Editing a minibinder against a putative pyridoxamine 5'-phosphate oxidase domain

The starting design is a 92-residue helical minibinder that rests its first two helices against an Actinomycetota protein containing a putative pyridoxamine 5'-phosphate oxidase domain. All structures and binding effects here are computed, not measured, and may be mistaken.

Target: MSVPVDIDNLDNALDEYGLSAFLVSTGDDGHPHITHVSLSICSDGLLCDIGRKTSRNASSRPSAAMFWPPIKFGGHSLIVDGVVSVAEKPEGGFQGVFKPKSAILHRSNPPSEEPTQENCSNDCRPISAKKV

Starting binder: NALRQALAEARTSLEVADPNDLKAIRRVGDYAIKRQRVLVEEYGGDNGAAIEEGAREIEAAEGSPAEVADVVRDVIERLEREVAADERRRRQ

Predicted starting complex, target first:
Amino acid sequence: MSVPVDIDNLDNALDEYGLSAFLVSTGDDGHPHITHVSLSICSDGLLCDIGRKTSRNASSRPSAAMFWPPIKFGGHSLIVDGVVSVAEKPEGGFQGVFKPKSAILHRSNPPSEEPTQENCSNDCRPISAKKV
Amino acid sequence: NALRQALAEARTSLEVADPNDLKAIRRVGDYAIKRQRVLVEEYGGDNGAAIEEGAREIEAAEGSPAEVADVVRDVIERLEREVAADERRRRQ
Repeated sequence: MSVPVDIDNLDNALDEYGLSAFLVSTGDDGHPHITHVSLSICSDGLLCDIGRKTSRNASSRPSAAMFWPPIKFGGHSLIVDGVVSVAEKPEGGFQGVFKPKSAILHRSNPPSEEPTQENCSNDCRPISAKKV
Repeated sequence: NALRQALAEARTSLEVADPNDLKAIRRVGDYAIKRQRVLVEEYGGDNGAAIEEGAREIEAAEGSPAEVADVVRDVIERLEREVAADERRRRQ
């Protein structure tokens, strides 16, 4: 169950999903490498501090994904595909700029969901359920 | 808990932001305020006045990116203390 998200409105999605995510890069051996990163939204994309392995992966294979888990149980994940450009920081370490290319809201087949009022207990604020 | 988590994410986002990027620094402050308004409405709490005072301080902040970042950081830290105090009261 996937709902497309307009990447031009990604800033609005991040107001709900937050300014941290899991960044997925692809290693030389084809294995995914997953790290938790803090984000700053800038004009060039999503800026994050990254580790050495993510830096090496993205320098060789810039395609990457970011994942935000559901805000509450049974809600949608936010999944964003894009590319990472890498720079060394002057004080040491690396930064990446993740440039979004496409985004979806994804939900697994839920078990029996039991909403009592607006289909949410009190933490349910999925983007697709609240507005257009 | 959600109020505290949003503030923690704002704090770490501010640490990641380019220290010369004023727009990014202000966006962290705006994110923190916007999230707190929404979460207080959903979960309740006595933090509304502190949130609006913080919003006014961030909006009024002028100067270098570093000076604005100091204001944003101070507001985030104050709101974190308010959330912790409110959590203690509700746990009683």

On binder helix 1, E9, T12, S13 and V16 meet the target around L19, S20 and strand residues S38, L39, L47 and C48. On helix 2, R27, Y31, K34 and R35 face the target's acidic D11 and D15 and their surroundings. Each round edits the incumbent, meaning the best design so far.

Round 1 is Y31M+R35K. Binder Y31 lies against target D15, G18 and L19, while R35 hydrogen-bonds to the D15 backbone. Swapped into the incumbent, the pair is predicted to impair binding severely. No reliable pose emerges. Losing the broad aromatic ring may be costly, but the two edits cannot be separated.

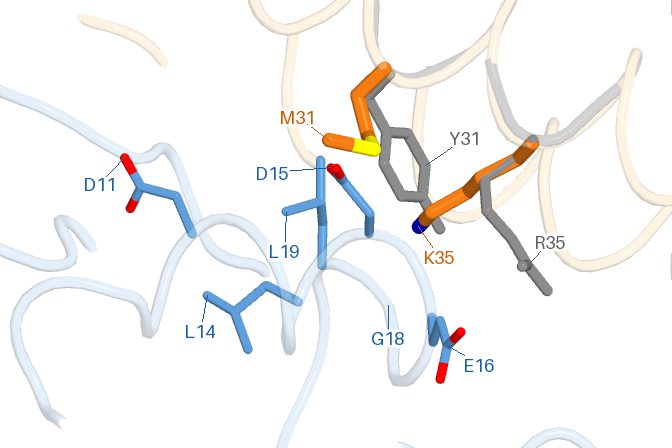
Y31M+R35K overlaid on the earlier pose near target D15, G18 and L19, with old side chains gray, new ones orange and target residues blue. Throughout, dashed lines are the polar contacts of just the one model drawn; only those that persist from model to model count as bonds in the text.

Round 2 is T12Q, replacing a threonine that hydrogen-bonds to target S38. This helix 1 edit weakens predicted binding. The glutamine only grazes target S40, and the binder shifts: E9 loses its bond to target S20, and S13 trades the backbone of target L39 for that of I41. Glutamine may be too long to reproduce the original bond.

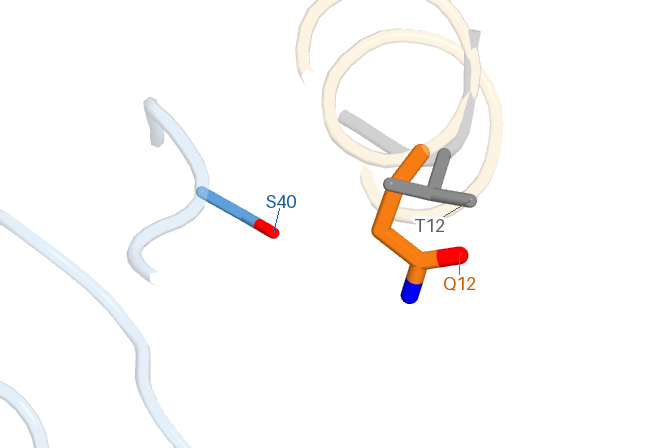
T12Q beside target S40, with the old binder overlaid on the new pose.

Round 3 is K34R+V38R. Binder K34 forms a salt bridge with target D15, and V38 has no consistent partner. Taken together, the edits appear to disfavor binding heavily in the prediction. The binder finds no dependable placement, so contacts cannot explain why, but extra positive charge near an acidic patch is evidently no guarantee.

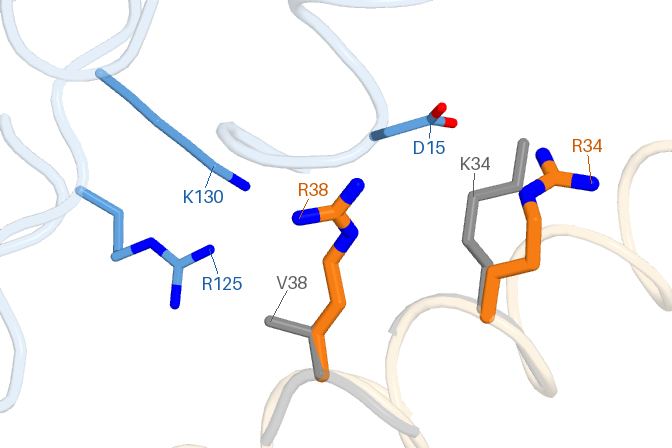
K34R+V38R on the earlier pose, with target D15, R125 and K130.

Round 4 is A17Y+Y43E. Binder A17, in a loop, brushes target S40 and L47, while Y43 on helix 2 makes no lasting contact. It seems that this variant binds far less strongly than the incumbent, as modelled. Its pose is uncertain. A tyrosine in the loop might crowd the target's strands, though the new glutamate could also matter.

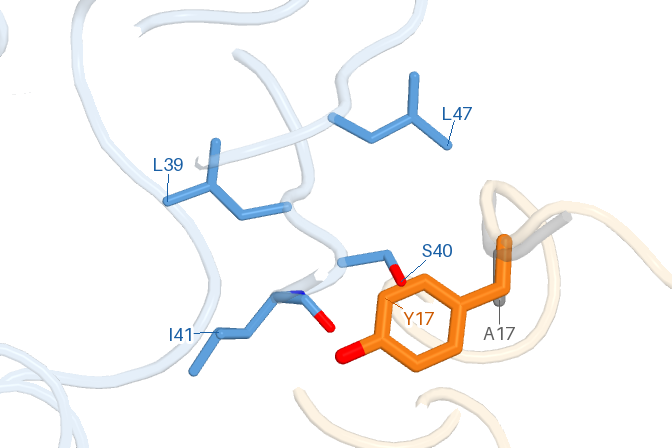
A17Y on the earlier pose, near target S40, I41 and L47.

Round 5 is E9D+S13D. Binder E9 hydrogen-bonds to target S20 and the L19 backbone; S13 touches L19 and bonds to the target's L39 backbone. The binder bearing both aspartates is expected to stick much worse than the incumbent. No clear pose results. Shorter reach at position 9 and a charge facing backbone at position 13 are both plausible causes.

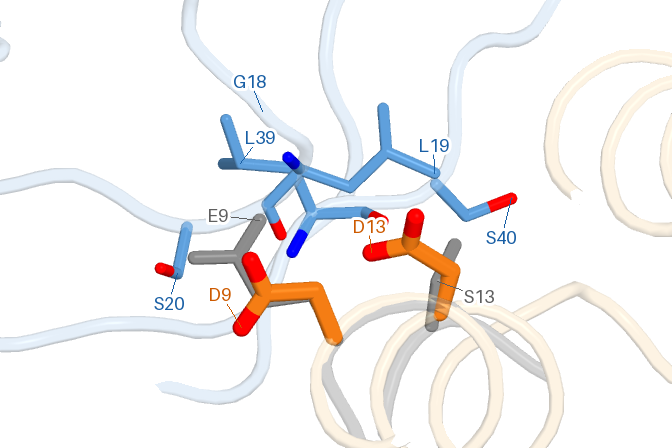
E9D+S13D on the earlier pose, near target L19, S20 and L39.

Round 6 is A17M, at the loop alanine that skims target S40 and L47. So, the variant versus the incumbent: the variant is predicted to bind more weakly. Methionine only just reaches target I41, and the binder moves, losing the bonds from E9 to target S20 and from T12 to target S38. The added bulk seems to displace helix 1 for little return.

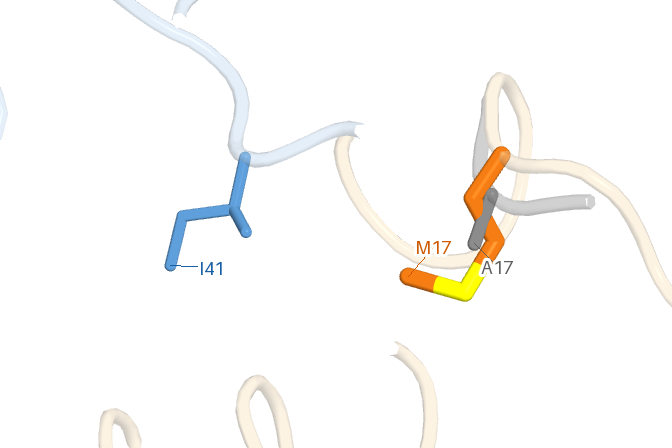
A17M beside target I41, with the old binder overlaid on the new pose.

Round 7 is S13N+A85E. Binder S13 contacts target L19 and the L39 backbone, whereas A85 on helix 4 has no regular partner. Placed in the incumbent, these edits sharply impair computed binding. There is no trustworthy pose to inspect. The interface serine is the likelier culprit, since asparagine needs more room, but it is not tested alone.

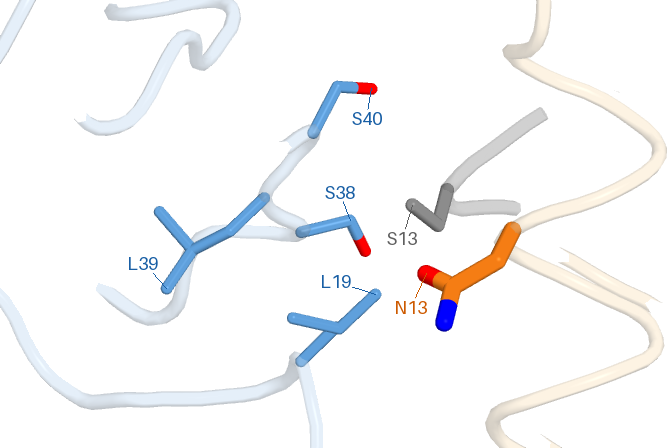
S13N with target L19, S38, L39 and S40.

Round 8 is V16E+Y31R. Binder V16 rests on target S38, L47 and C48, and Y31 covers target D15, G18 and L19. This edit to both helices greatly weakens predicted binding. The docking is unresolved. Two packing residues become charged, which probably makes them harder to bury, though either could dominate the loss.

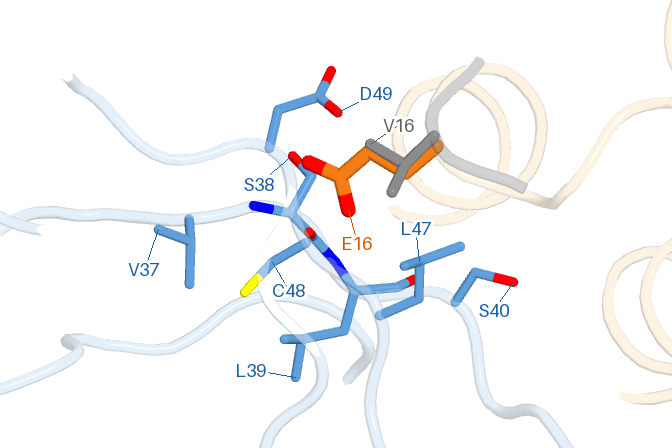
V16E on the earlier pose, near target S38, L47, C48 and D49.

Round 9 is V16R+K34R, changing that same valine and the lysine paired with target D15. As a pair, they appear to disfavor modelled binding strongly. Yet R16 hydrogen-bonds to target S40, leans on L47 and forms a salt bridge with D49, while R34 keeps the bridge to D15. The binder shifts, however, and E9 and T12 lose their bonds to target S20 and S38. Attractive new contacts may not repay the disturbance to existing ones.

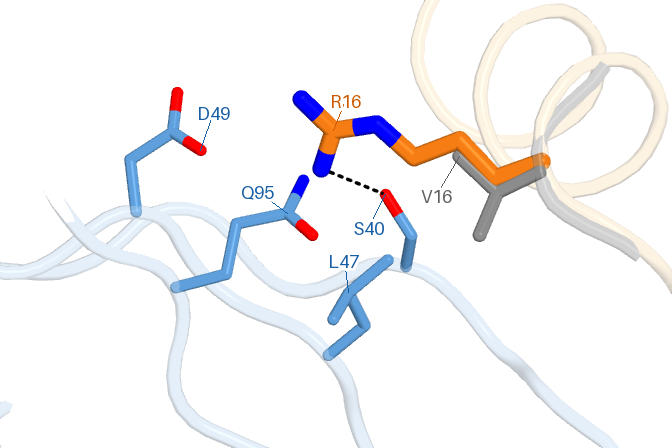
V16R with target S40, L47 and D49, the old binder overlaid on the new pose.

Round 10 is S13N+K34A, replacing the serine bonded to target L39 and the lysine bridging to target D15. The prediction suggests that this variant binds far less strongly than the incumbent. It settles into no convincing pose. Alanine cannot keep the salt bridge, but S13N also appeared in round 7, so the blame cannot be assigned to K34A.

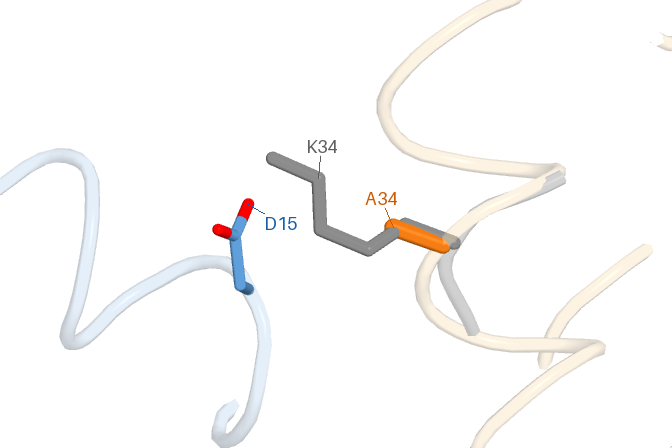
K34A on the earlier pose, opposite target D15.

Round 11 is A17Q+Y43G. Binder A17 lightly touches target S40 and L47, and Y43 has no stable contact. The binder carrying these edits is predicted to stick worse than the incumbent. Q17 gains a hydrogen bond to the target's I41 backbone, but E9 and T12 lose their original bonds as the pose moves. That trade may be unfavorable, and glycine may also loosen helix 2. The starting design remains the incumbent.

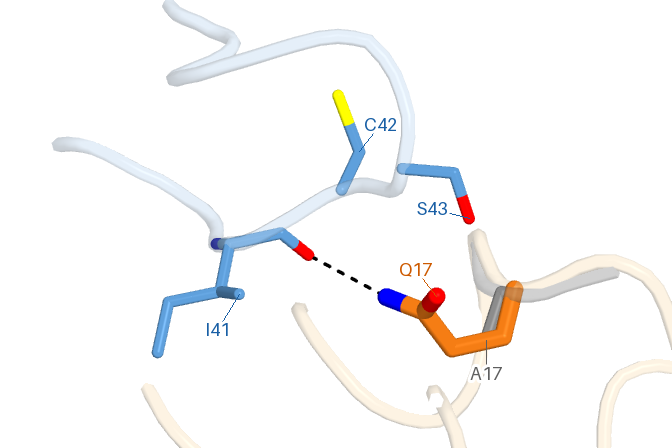
A17Q near target I41, C42 and S43, the old binder overlaid on the new pose.

Round 12 is A24L+R35H, both on helix 2. Binder A24 hardly reaches target S40 and I41, and R35 bonds to the target's D15 backbone. Set against the incumbent, the variant is computed to bind tighter, and both edits are carried forward. L24 nestles against target I41 and C42. H35 hydrogen-bonds to the backbones of target D15 and E16 and lies against D15, Y17 and G18. The pose shifts too: binder E9 moves its hydrogen bonding to target S38, and T12 loses its bond there. Leucine probably fills a hydrophobic gap while the compact histidine ring fits the end of the target's helix, but their separate contributions are unknown.

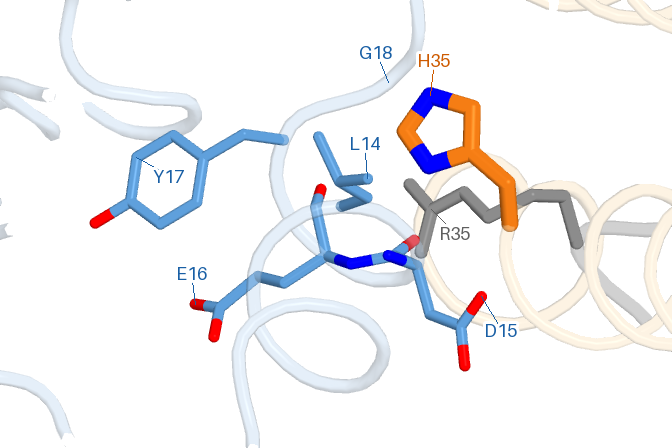
R35H with target D15, E16, Y17 and G18.

Round 13 is E9V. Binder E9 now lies across target L19, S20 and S38, hydrogen-bonding to S38. Swapped into the incumbent, valine badly impairs predicted binding. No pose can be assigned with confidence. Valine is short and its side chain cannot hydrogen-bond, which suggests that this site needs both reach and a polar tip, consistent with the aspartate in round 5.

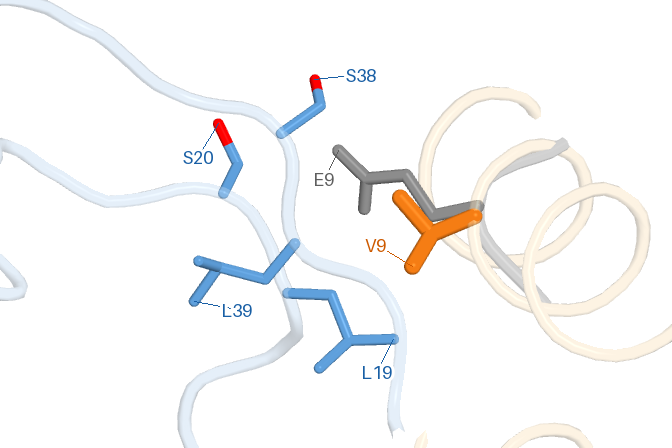
E9V on the earlier pose, near target L19, S20 and S38.

Round 14 is E42N, at a helix 2 glutamate that sits against target loop residues I71 and K72. This charge-removing edit strengthens predicted binding and joins the incumbent. N42 retains only the I71 contact, so the contacts do not explain the gain. Perhaps a small neutral amide is cheaper to place beside isoleucine than a carboxylate, even with a lysine nearby.

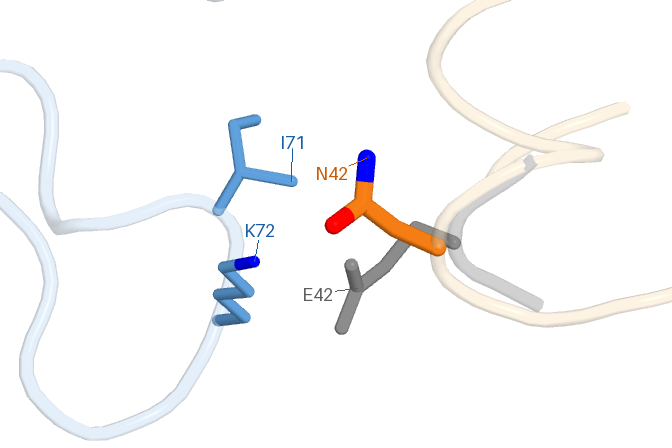
E42N beside target I71 and K72.

Round 15 is N42F, replacing the asparagine that touches target I71. Taken on its own, the edit appears to disfavor computed binding by a wide margin, so N42 stays. The pose becomes indeterminate. Phenylalanine might seem a natural partner for isoleucine, but its ring may be too large for this spot.

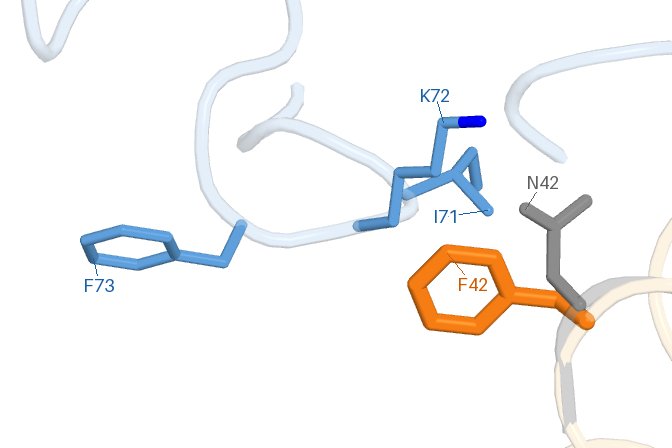
N42F on the earlier pose, near target I71, K72 and F73.

Round 16 is R27K. Binder R27 lies against target D11, hydrogen-bonds to its backbone and forms salt bridges with both D11 and D15. It seems from the prediction that the lysine variant binds far less strongly than the incumbent. No secure pose is found. Lysine keeps the charge, but its single amino group probably cannot span the partners that arginine's flat guanidinium reaches.

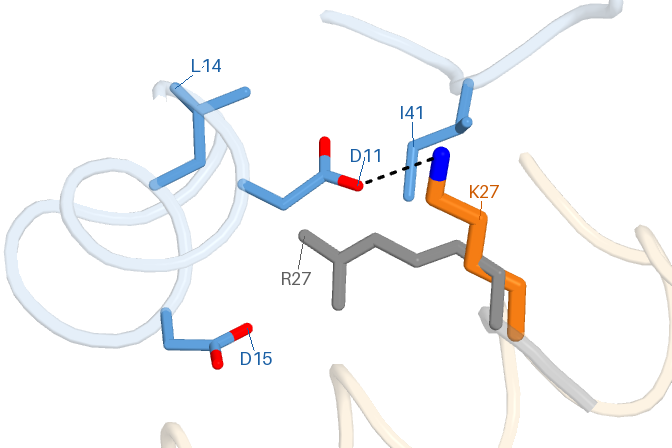
R27K on the earlier pose, near target D11, L14, D15 and I41.

The best design overall is the start plus A24L+R35H+E42N, with better predicted binding than the start and a confidently modelled interface.

Final binder: NALRQALAEARTSLEVADPNDLKLIRRVGDYAIKHQRVLVENYGGDNGAAIEEGAREIEAAEGSPAEVADVVRDVIERLEREVAADERRRRQ

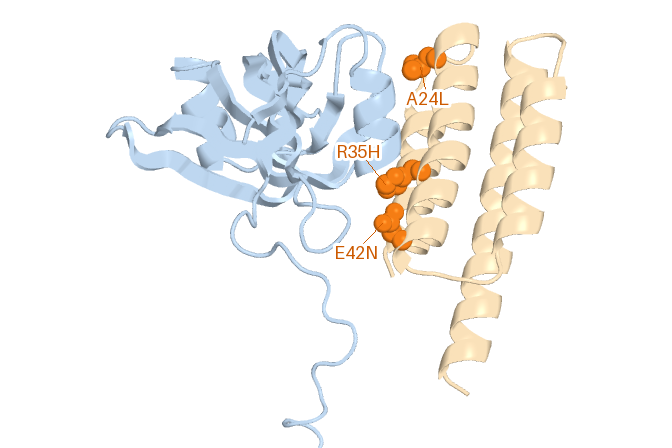
The final complex, with the target pale blue, the binder pale orange and the side chains from A24L+R35H+E42N as orange spheres.

The predictions favor a binder whose second helix carries much of the interface. That means arginine at 27 for target D11 and D15, and tyrosine at 31, which covers target L14, D15, G18, L19 and I41 and bonds to the L19 backbone. Leucine at 24 against target I41 and C42, together with histidine at 35 along the D15 to G18 stretch, is favored as a pair. Further along, small neutral N42 touches target I71 and Y43 bonds to its backbone, while K34 and V38 rest on target D15 and E16. On helix 1, the favored arrangement has a long polar glutamate at 9 reaching target S38 and a small serine at 13 bonding to the target's I41 backbone.

The predictions disfavor valine at binder position 9, glutamine at 12, bulk at 17, lysine at 27 and phenylalanine at 42. They also go against replacing S13, V16, Y31 or K34, although that evidence comes only from paired edits. Overall, they favor side chains shaped to meet this target's exposed backbone and small hydrophobic patches over those that merely supply a matching charge.